The target was suppressor of tumorigenicity protein 13 from Acidobacteriaceae, or possibly one domain of it. Its site was a largely helical surface mixing aromatic and charged side chains, and the binder was a nanobody.

Target sequence: MSSVPAGWNDDKAFAASERAYFLHTEGRYEESLTLFKGLLSLYPGNAYYMDAIAAIYLALERPEAAVRMATDLLRSNPSHIQGLVRRSEAYISLGMSREAEADIQQLRRLGARDQAGRMALRLVTSRGPD

Starting nanobody: QVQLQESGGGLVQAGGSLRLSCAASGNTGSIDTVGWYRQAPGKEREFVAGILGDRTFYADSVKGRFTISRDNAKNTVYLQMNSLKPEDTAVYYCAANDYGLMKAYWGQGTQVTVSS

The two are predicted to dock like this:
Amino acid sequence: MSSVPAGWNDDKAFAASERAYFLHTEGRYEESLTLFKGLLSLYPGNAYYMDAIAAIYLALERPEAAVRMATDLLRSNPSHIQGLVRRSEAYISLGMSREAEADIQQLRRLGARDQAGRMALRLVTSRGPD
Amino acid sequence: QVQLQESGGGLVQAGGSLRLSCAASGNTGSIDTVGWYRQAPGKEREFVAGILGDRTFYADSVKGRFTISRDNAKNTVYLQMNSLKPEDTAVYYCAANDYGLMKAYWGQGTQVTVSS
Repeated sequence: MSSVPAGWNDDKAFAASERAYFLHTEGRYEESLTLFKGLLSLYPGNAYYMDAIAAIYLALERPEAAVRMATDLLRSNPSHIQGLVRRSEAYISLGMSREAEADIQQLRRLGARDQAGRMALRLVTSRGPD
Repeated sequence: QVQLQESGGGLVQAGGSLRLSCAASGNTGSIDTVGWYRQAPGKEREFVAGILGDRTFYADSVKGRFTISRDNAKNTVYLQMNSLKPEDTAVYYCAANDYGLMKAYWGQGTQVTVSS
């Protein structure tokens, strides 16, 4: 780590991570996002922080940003179940059905049947009554 | 609906070792974070060690003596505690967050007692 706040240590990093998580559970999305982005800058490439940021982008209805973050996560962690869930959800929101289907099929190949089933149902529902 | 069960606590002499286990059971998604905390009598619960993604984190007081590890096939996290000191005497708790379900879980705790 090249630059950290004064007095920074693992206690503070873990506490900040927990606070960011609880902010998300409380619906305080922008505060949570800000904190997780800071943590990711301190710990680049950390899959937990990248997954959390993608989840918050989805909650903020920013699916393009969620796709970018989840794609970065999956580049280094191609079997990451939550990353595939995040990206498939974002693709569904963007109307990108082929891309969503590919991520759902990867979830099935990894044995994540509940996650794949939920995303497949969401995909079918998103195509609308047309 | 995840349950966490700690085991491996007990009485040990100073300088000795213990290995704690935290087994997750029930309808688990992926457990995204796991942390060990401890609480000595009359003190607040404090962080000991944790895993976030592929990175481990340690309280300064245990760094170099304790090692956290994960066995994903068994849904179990371990805390190897070496060079134990009387100051390590506490009830040790594991906690986990499931980001998919937005839930946090705590175990019931396991007593570690280090005699001088």

Residues are numbered sequentially along each chain, not by an antibody scheme. Every structure and every effect on binding described here was computed, not measured.

The first step made the change N97V in the binder's CDR3 loop, where asparagine rested against target Y21. The variant's predicted grip on the target was far looser than before. It could not be placed reliably, so no new contacts explained the loss. In this setting, the loop may have depended on the polar amide that valine lacks. The starting design remained the running best.

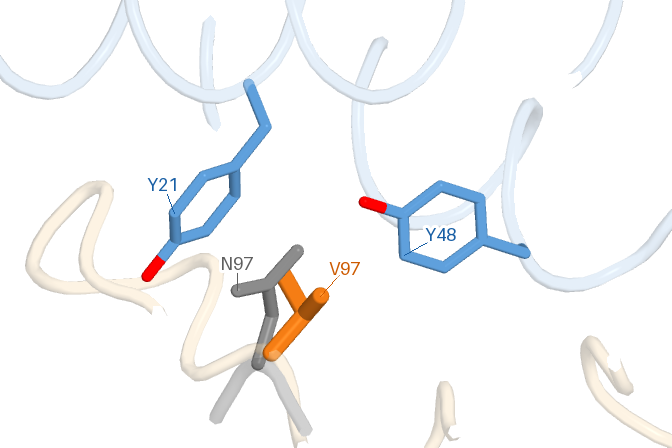
N97V laid onto the earlier pose near target Y21 and Y48, with the old side chain gray, the new one orange and target residues blue. Dashes in these pictures mark polar contacts in a single prediction; the discussion ignores those that don't recur across predictions.

Next came F57I in CDR2, where phenylalanine lay against target D10, A13, F14 and Y43. The modelled interaction suffered badly, and the change was dropped. No trustworthy arrangement of the complex emerged. Isoleucine is also hydrophobic, so the ring's breadth and flatness probably mattered.

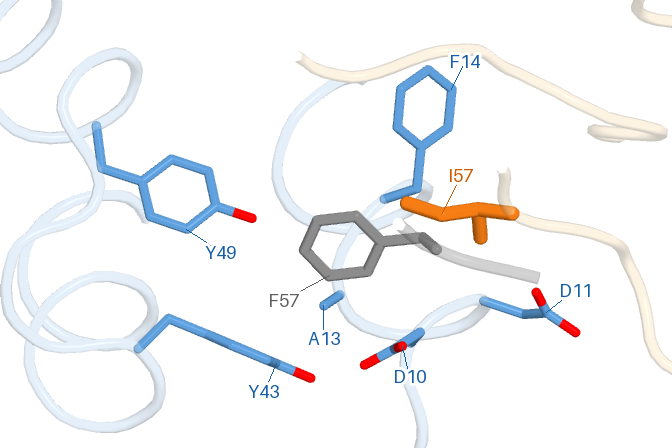
F57I with target D10, D11, A13, F14, Y43 and Y49.

G53L gave a side chain to a CDR2 glycine that only grazed target N46 and Y48. In predicted standing, this variant fell far below the running best and was set aside. Its position on the target was uncertain. Leucine may have lacked room, or the loop may have needed a backbone shape that glycine adopts more easily.

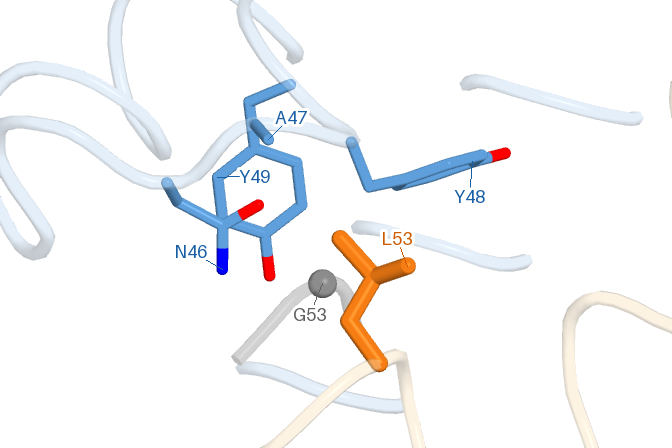
G53L with target N46, A47, Y48 and Y49.

L52R changed the neighbouring CDR2 leucine, which touched target F14, Y48 and Y49 and made a backbone hydrogen bond to N46. The variant's predicted binding outperformed the running best, and L52R was carried forward.

Arginine still lay against target F14 and Y48, but the nanobody shifted. Binder T33 left target Y48 for F14 and E18, forming a hydrogen bond to the latter. Binder F47 lost its contact with target D11, and binder R55 its contact with target Y43. Arginine's long stem and flat, charged tip suit aromatic neighbours, although the gain may have come from the new pose as a whole.

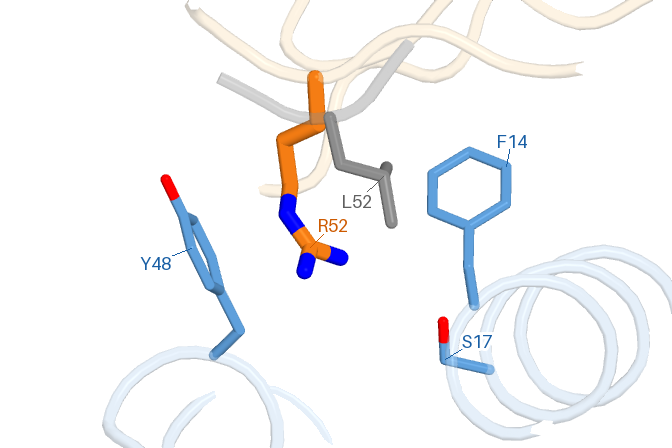
L52R with target F14, S17 and Y48, the old binder laid onto the new pose.

T28I altered a CDR1 threonine that had no lasting contact with the target. The computed grip was about as tight as before, and the change was not kept. Isoleucine found no partner either, as might be expected away from the interface. A hydrogen bond appeared between binder R52 and target S17, without evident benefit.

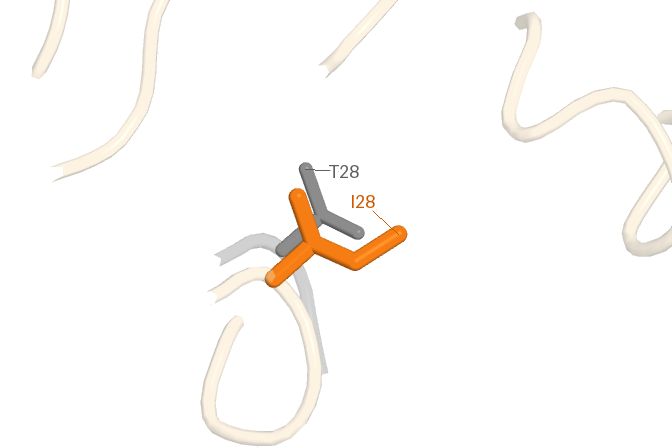
T28I, with no target residue near enough to be drawn.

T33H replaced the CDR1 threonine that now sat against target F14 and E18 and hydrogen-bonded to E18. The predicted interaction suffered, so threonine stayed. Histidine kept the hydrogen bond and the F14 contact but no longer nestled against E18, while binder Y37 gained its own bond to that glutamate. The larger ring presumably fitted less snugly, and an extra hydrogen bond did not compensate.

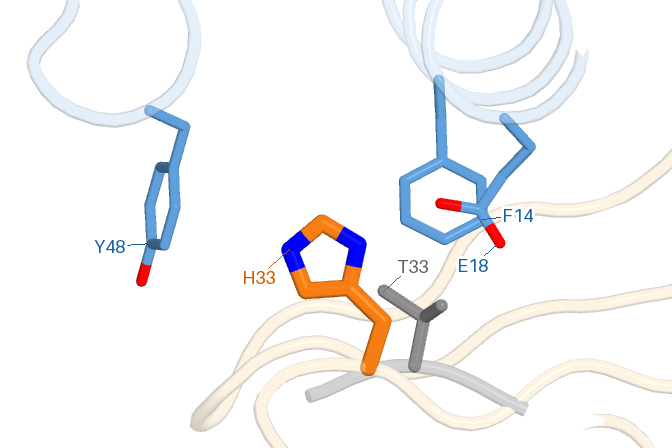
T33H with target F14, E18 and Y48.

The following step paired F57L with G100D. In the current pose, binder F57 covered target D10, D11 and F14, while G100 in CDR3 made a backbone hydrogen bond to target R86. Set against the running best, the pair was predicted to do far worse and was discarded. There was no dependable pose to inspect. Losing the ring could have been responsible, as could putting a charged, less flexible residue in place of glycine.

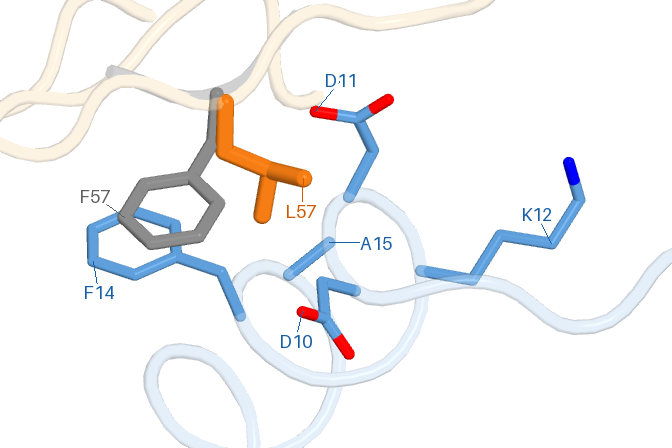
F57L laid onto the earlier pose, with target D10, D11, K12, F14 and A15.

F57Y added a hydroxyl to that same binder ring beside target D10, D11 and F14. The variant's modelled binding roughly paralleled the running best, which kept its phenylalanine. Tyrosine held the same partners, though binder N97 lost touch with target F22. Alongside the isoleucine and leucine variants, this suggested that the aromatic ring was the useful feature.

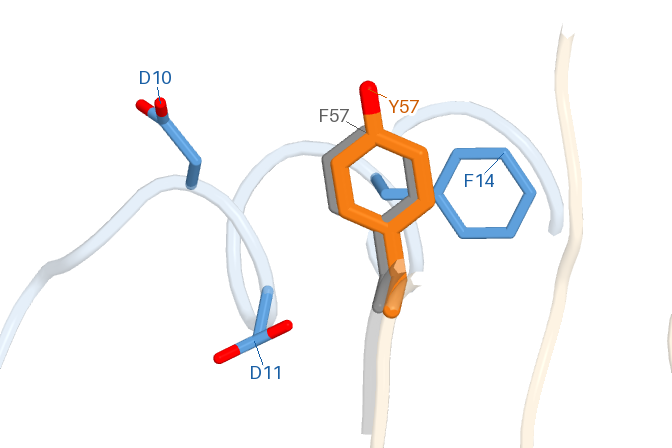
F57Y with target D10, D11 and F14.

T33I and G50Y were then made together. Binder T33 touched target F14 and E18 and hydrogen-bonded to E18, whereas G50 in CDR2 merely brushed F14. The predicted grip was much looser, and neither change survived. The complex could not be modelled with confidence. Isoleucine has no hydroxyl to offer the glutamate, and tyrosine may have crowded target F14, but the two effects could not be separated.

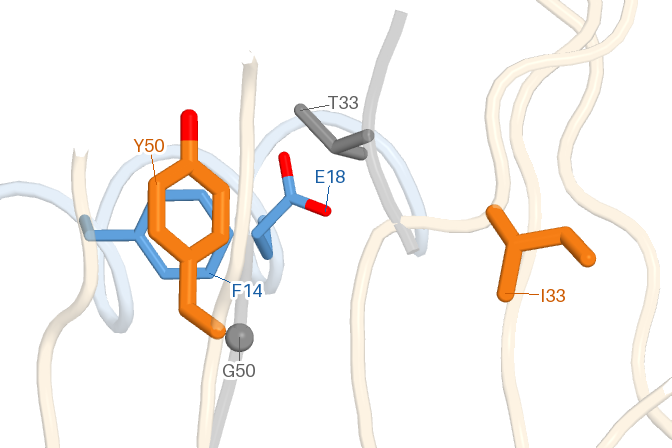
G50Y and T33I laid onto the earlier pose, with target F14 and E18.

Another step combined R55K in CDR2 with L101A in CDR3. The arginine formed a salt bridge with target D10, and the leucine had no consistent target partner. The computed interaction benefited, and both changes entered the running best.

Neither new residue engaged the target steadily, so the salt bridge was gone. Elsewhere, backbone hydrogen bonds appeared from binder M102 to target H24 and T25, and from binder A104 to target T25. Trimming the leucine may have let CDR3 settle against the helix, but neither change was tested alone.

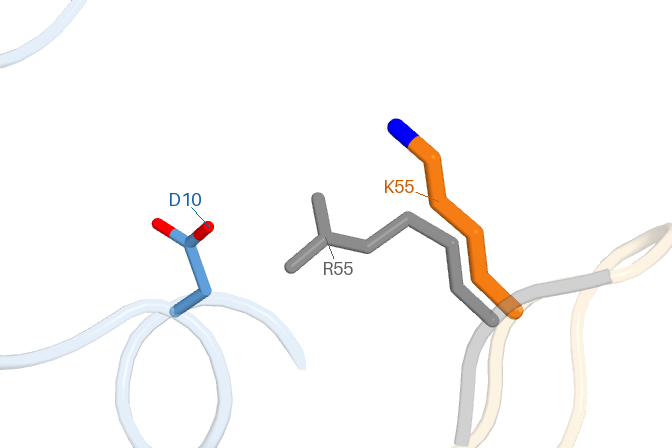
R55K with target D10.

R52K exchanged one positive side chain for another where binder R52 leaned on target F14 and Y48. Its predicted standing was below the running best, and arginine was retained. Lysine touched only F14. Binder Y99 and G100 lost their backbone hydrogen bonds to target R86, as did binder M102 to target H24, although binder D98 and K103 gained such bonds to target Y21. Charge alone seemed insufficient, perhaps because lysine lacks arginine's flat tip.

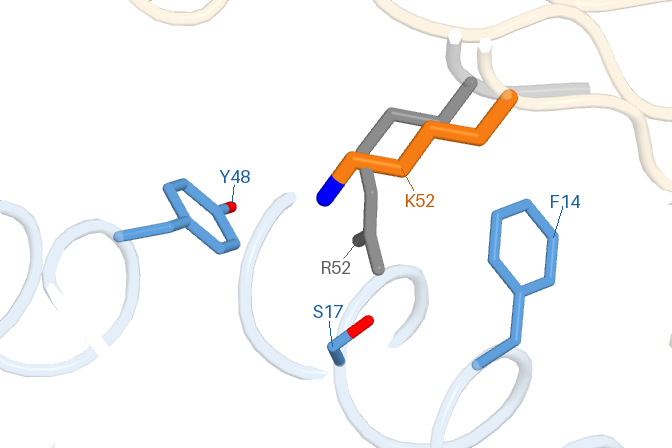
R52K with target F14, S17 and Y48.

S30V and N97V came next. Binder S30, in CDR1, had no regular target contact, while binder N97 now hydrogen-bonded to target E18 and touched Y21 and F22. The variant was predicted to bind better than the running best and took its place.

V30 remained unengaged and V97 touched only target Y21, so the contacts did not explain the gain. N97V alone had been very damaging in the starting design. The shifted pose, the intervening changes or S30V may have made the difference, a reminder that a result belongs to the design in which it was obtained.

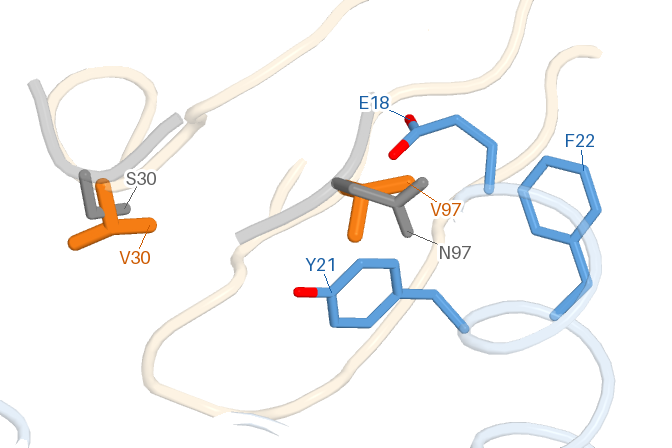
N97V and S30V with target E18, Y21 and F22.

T33S and V97L shortened the binder threonine beside target F14 and E18 and lengthened the binder valine on target Y21. The modelled grip was neither appreciably tighter nor looser, and the running best stood. Serine kept the F14 contact and the E18 hydrogen bond, while leucine reached target E18, Y21 and F22. However, binder M102 lost its backbone bond to target H24 and its contact with I56, and binder A104 lost its backbone bond to target T25. Gains and losses plausibly cancelled.

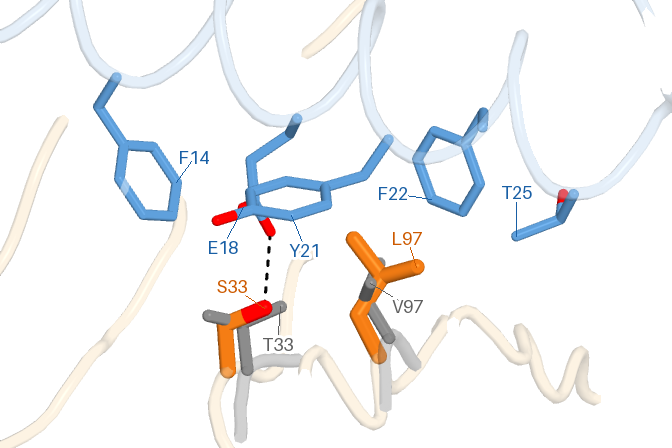
V97L and T33S with target F14, E18, Y21, F22 and T25.

G50W was tried with A104S. Binder G50 scarcely reached target F14, and A104 in CDR3 sat against target F22 and T25, with a backbone hydrogen bond to T25. The predicted interaction suffered severely, and the pair was rejected. No credible pose was found. As with tyrosine, a large ring at binder position 50 may not have fitted, although a more polar residue at 104 could also have hurt.

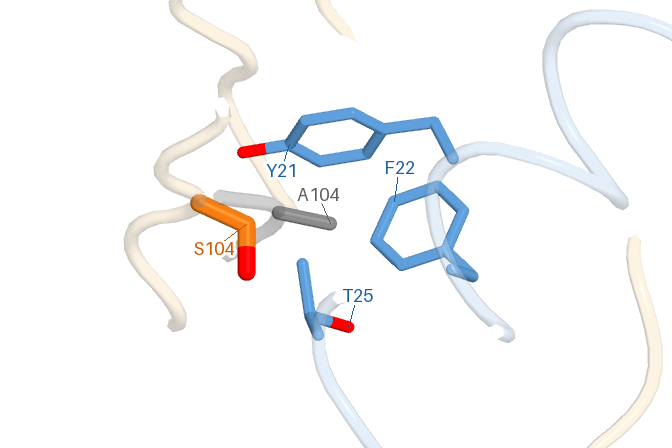
A104S with target Y21, F22 and T25.

T33S was also paired with R52F. The binder threonine touched target F14 and E18, hydrogen-bonding to the latter, and the binder arginine spanned target F14 and Y48. Compared with the running best, this pair underperformed in the prediction and was not adopted. Serine again kept the F14 contact and the hydrogen bond, but phenylalanine touched only Y48. Binder V97 gained contact with target F22, while binder Y99 lost its backbone bond to target R86. Failure to span both target rings was a plausible cause, though serine's share was not isolated.

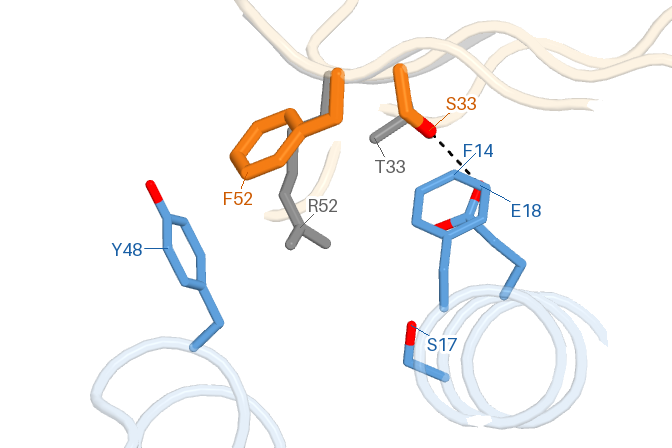
T33S and R52F with target F14, S17, E18 and Y48.

The best design overall carried S30V, L52R, R55K, N97V and L101A. It was predicted to bind far better than the starting nanobody, and its interface was modelled with confidence.

Final nanobody: QVQLQESGGGLVQAGGSLRLSCAASGNTGVIDTVGWYRQAPGKEREFVAGIRGDKTFYADSVKGRFTISRDNAKNTVYLQMNSLKPEDTAVYYCAAVDYGAMKAYWGQGTQVTVSS

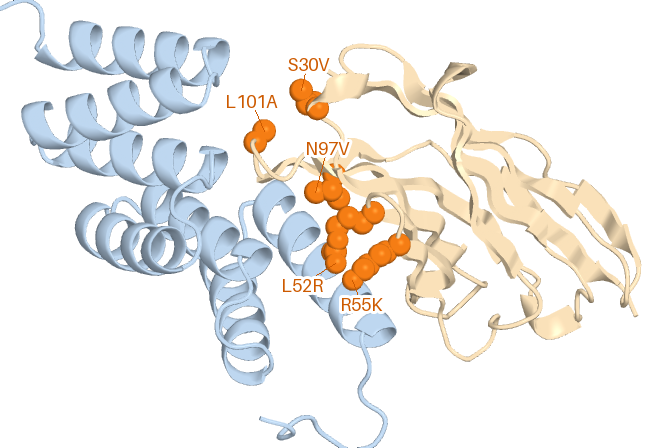
The whole final complex, with the target pale blue, the binder pale orange and side chains that differ from the start as orange spheres.

Taken together, the predictions favored a binder that covered the target's aromatic residues and made polar contacts around them. Near target F14, they preferred an aromatic ring at binder position 57, a small hydroxyl-bearing residue at 33 to bond with target E18, and arginine at 52 reaching across to target Y48.

In CDR3, binder Y99 lay on target Y21 and Y48 and bonded to E18, while binder M102 fitted among target Y21, H24, A52, A55 and I56. Binder V97 touched target Y21, and the loop's backbone bonded to target H24, T25 and R86. Binder Y37, A95, A104 and W106 surrounded target F22, and binder F47 met target F14 and A15. Salt bridges joined binder D60 and K63 to target K12 and D11, respectively. Most of these positions were never varied, so their apparent preferences rested on the modelled structure alone.

The predictions argued against leucine at binder position 53, histidine at 33, lysine at 52 and loss of the ring at 57. Less certainly, because they came only in paired changes, large rings at 50 and phenylalanine at 52 were also disfavored. The favored binder kept glycine at 50 and 53, with T33, R52 and F57 gathered around target F14 and CDR3 lying close along the helices.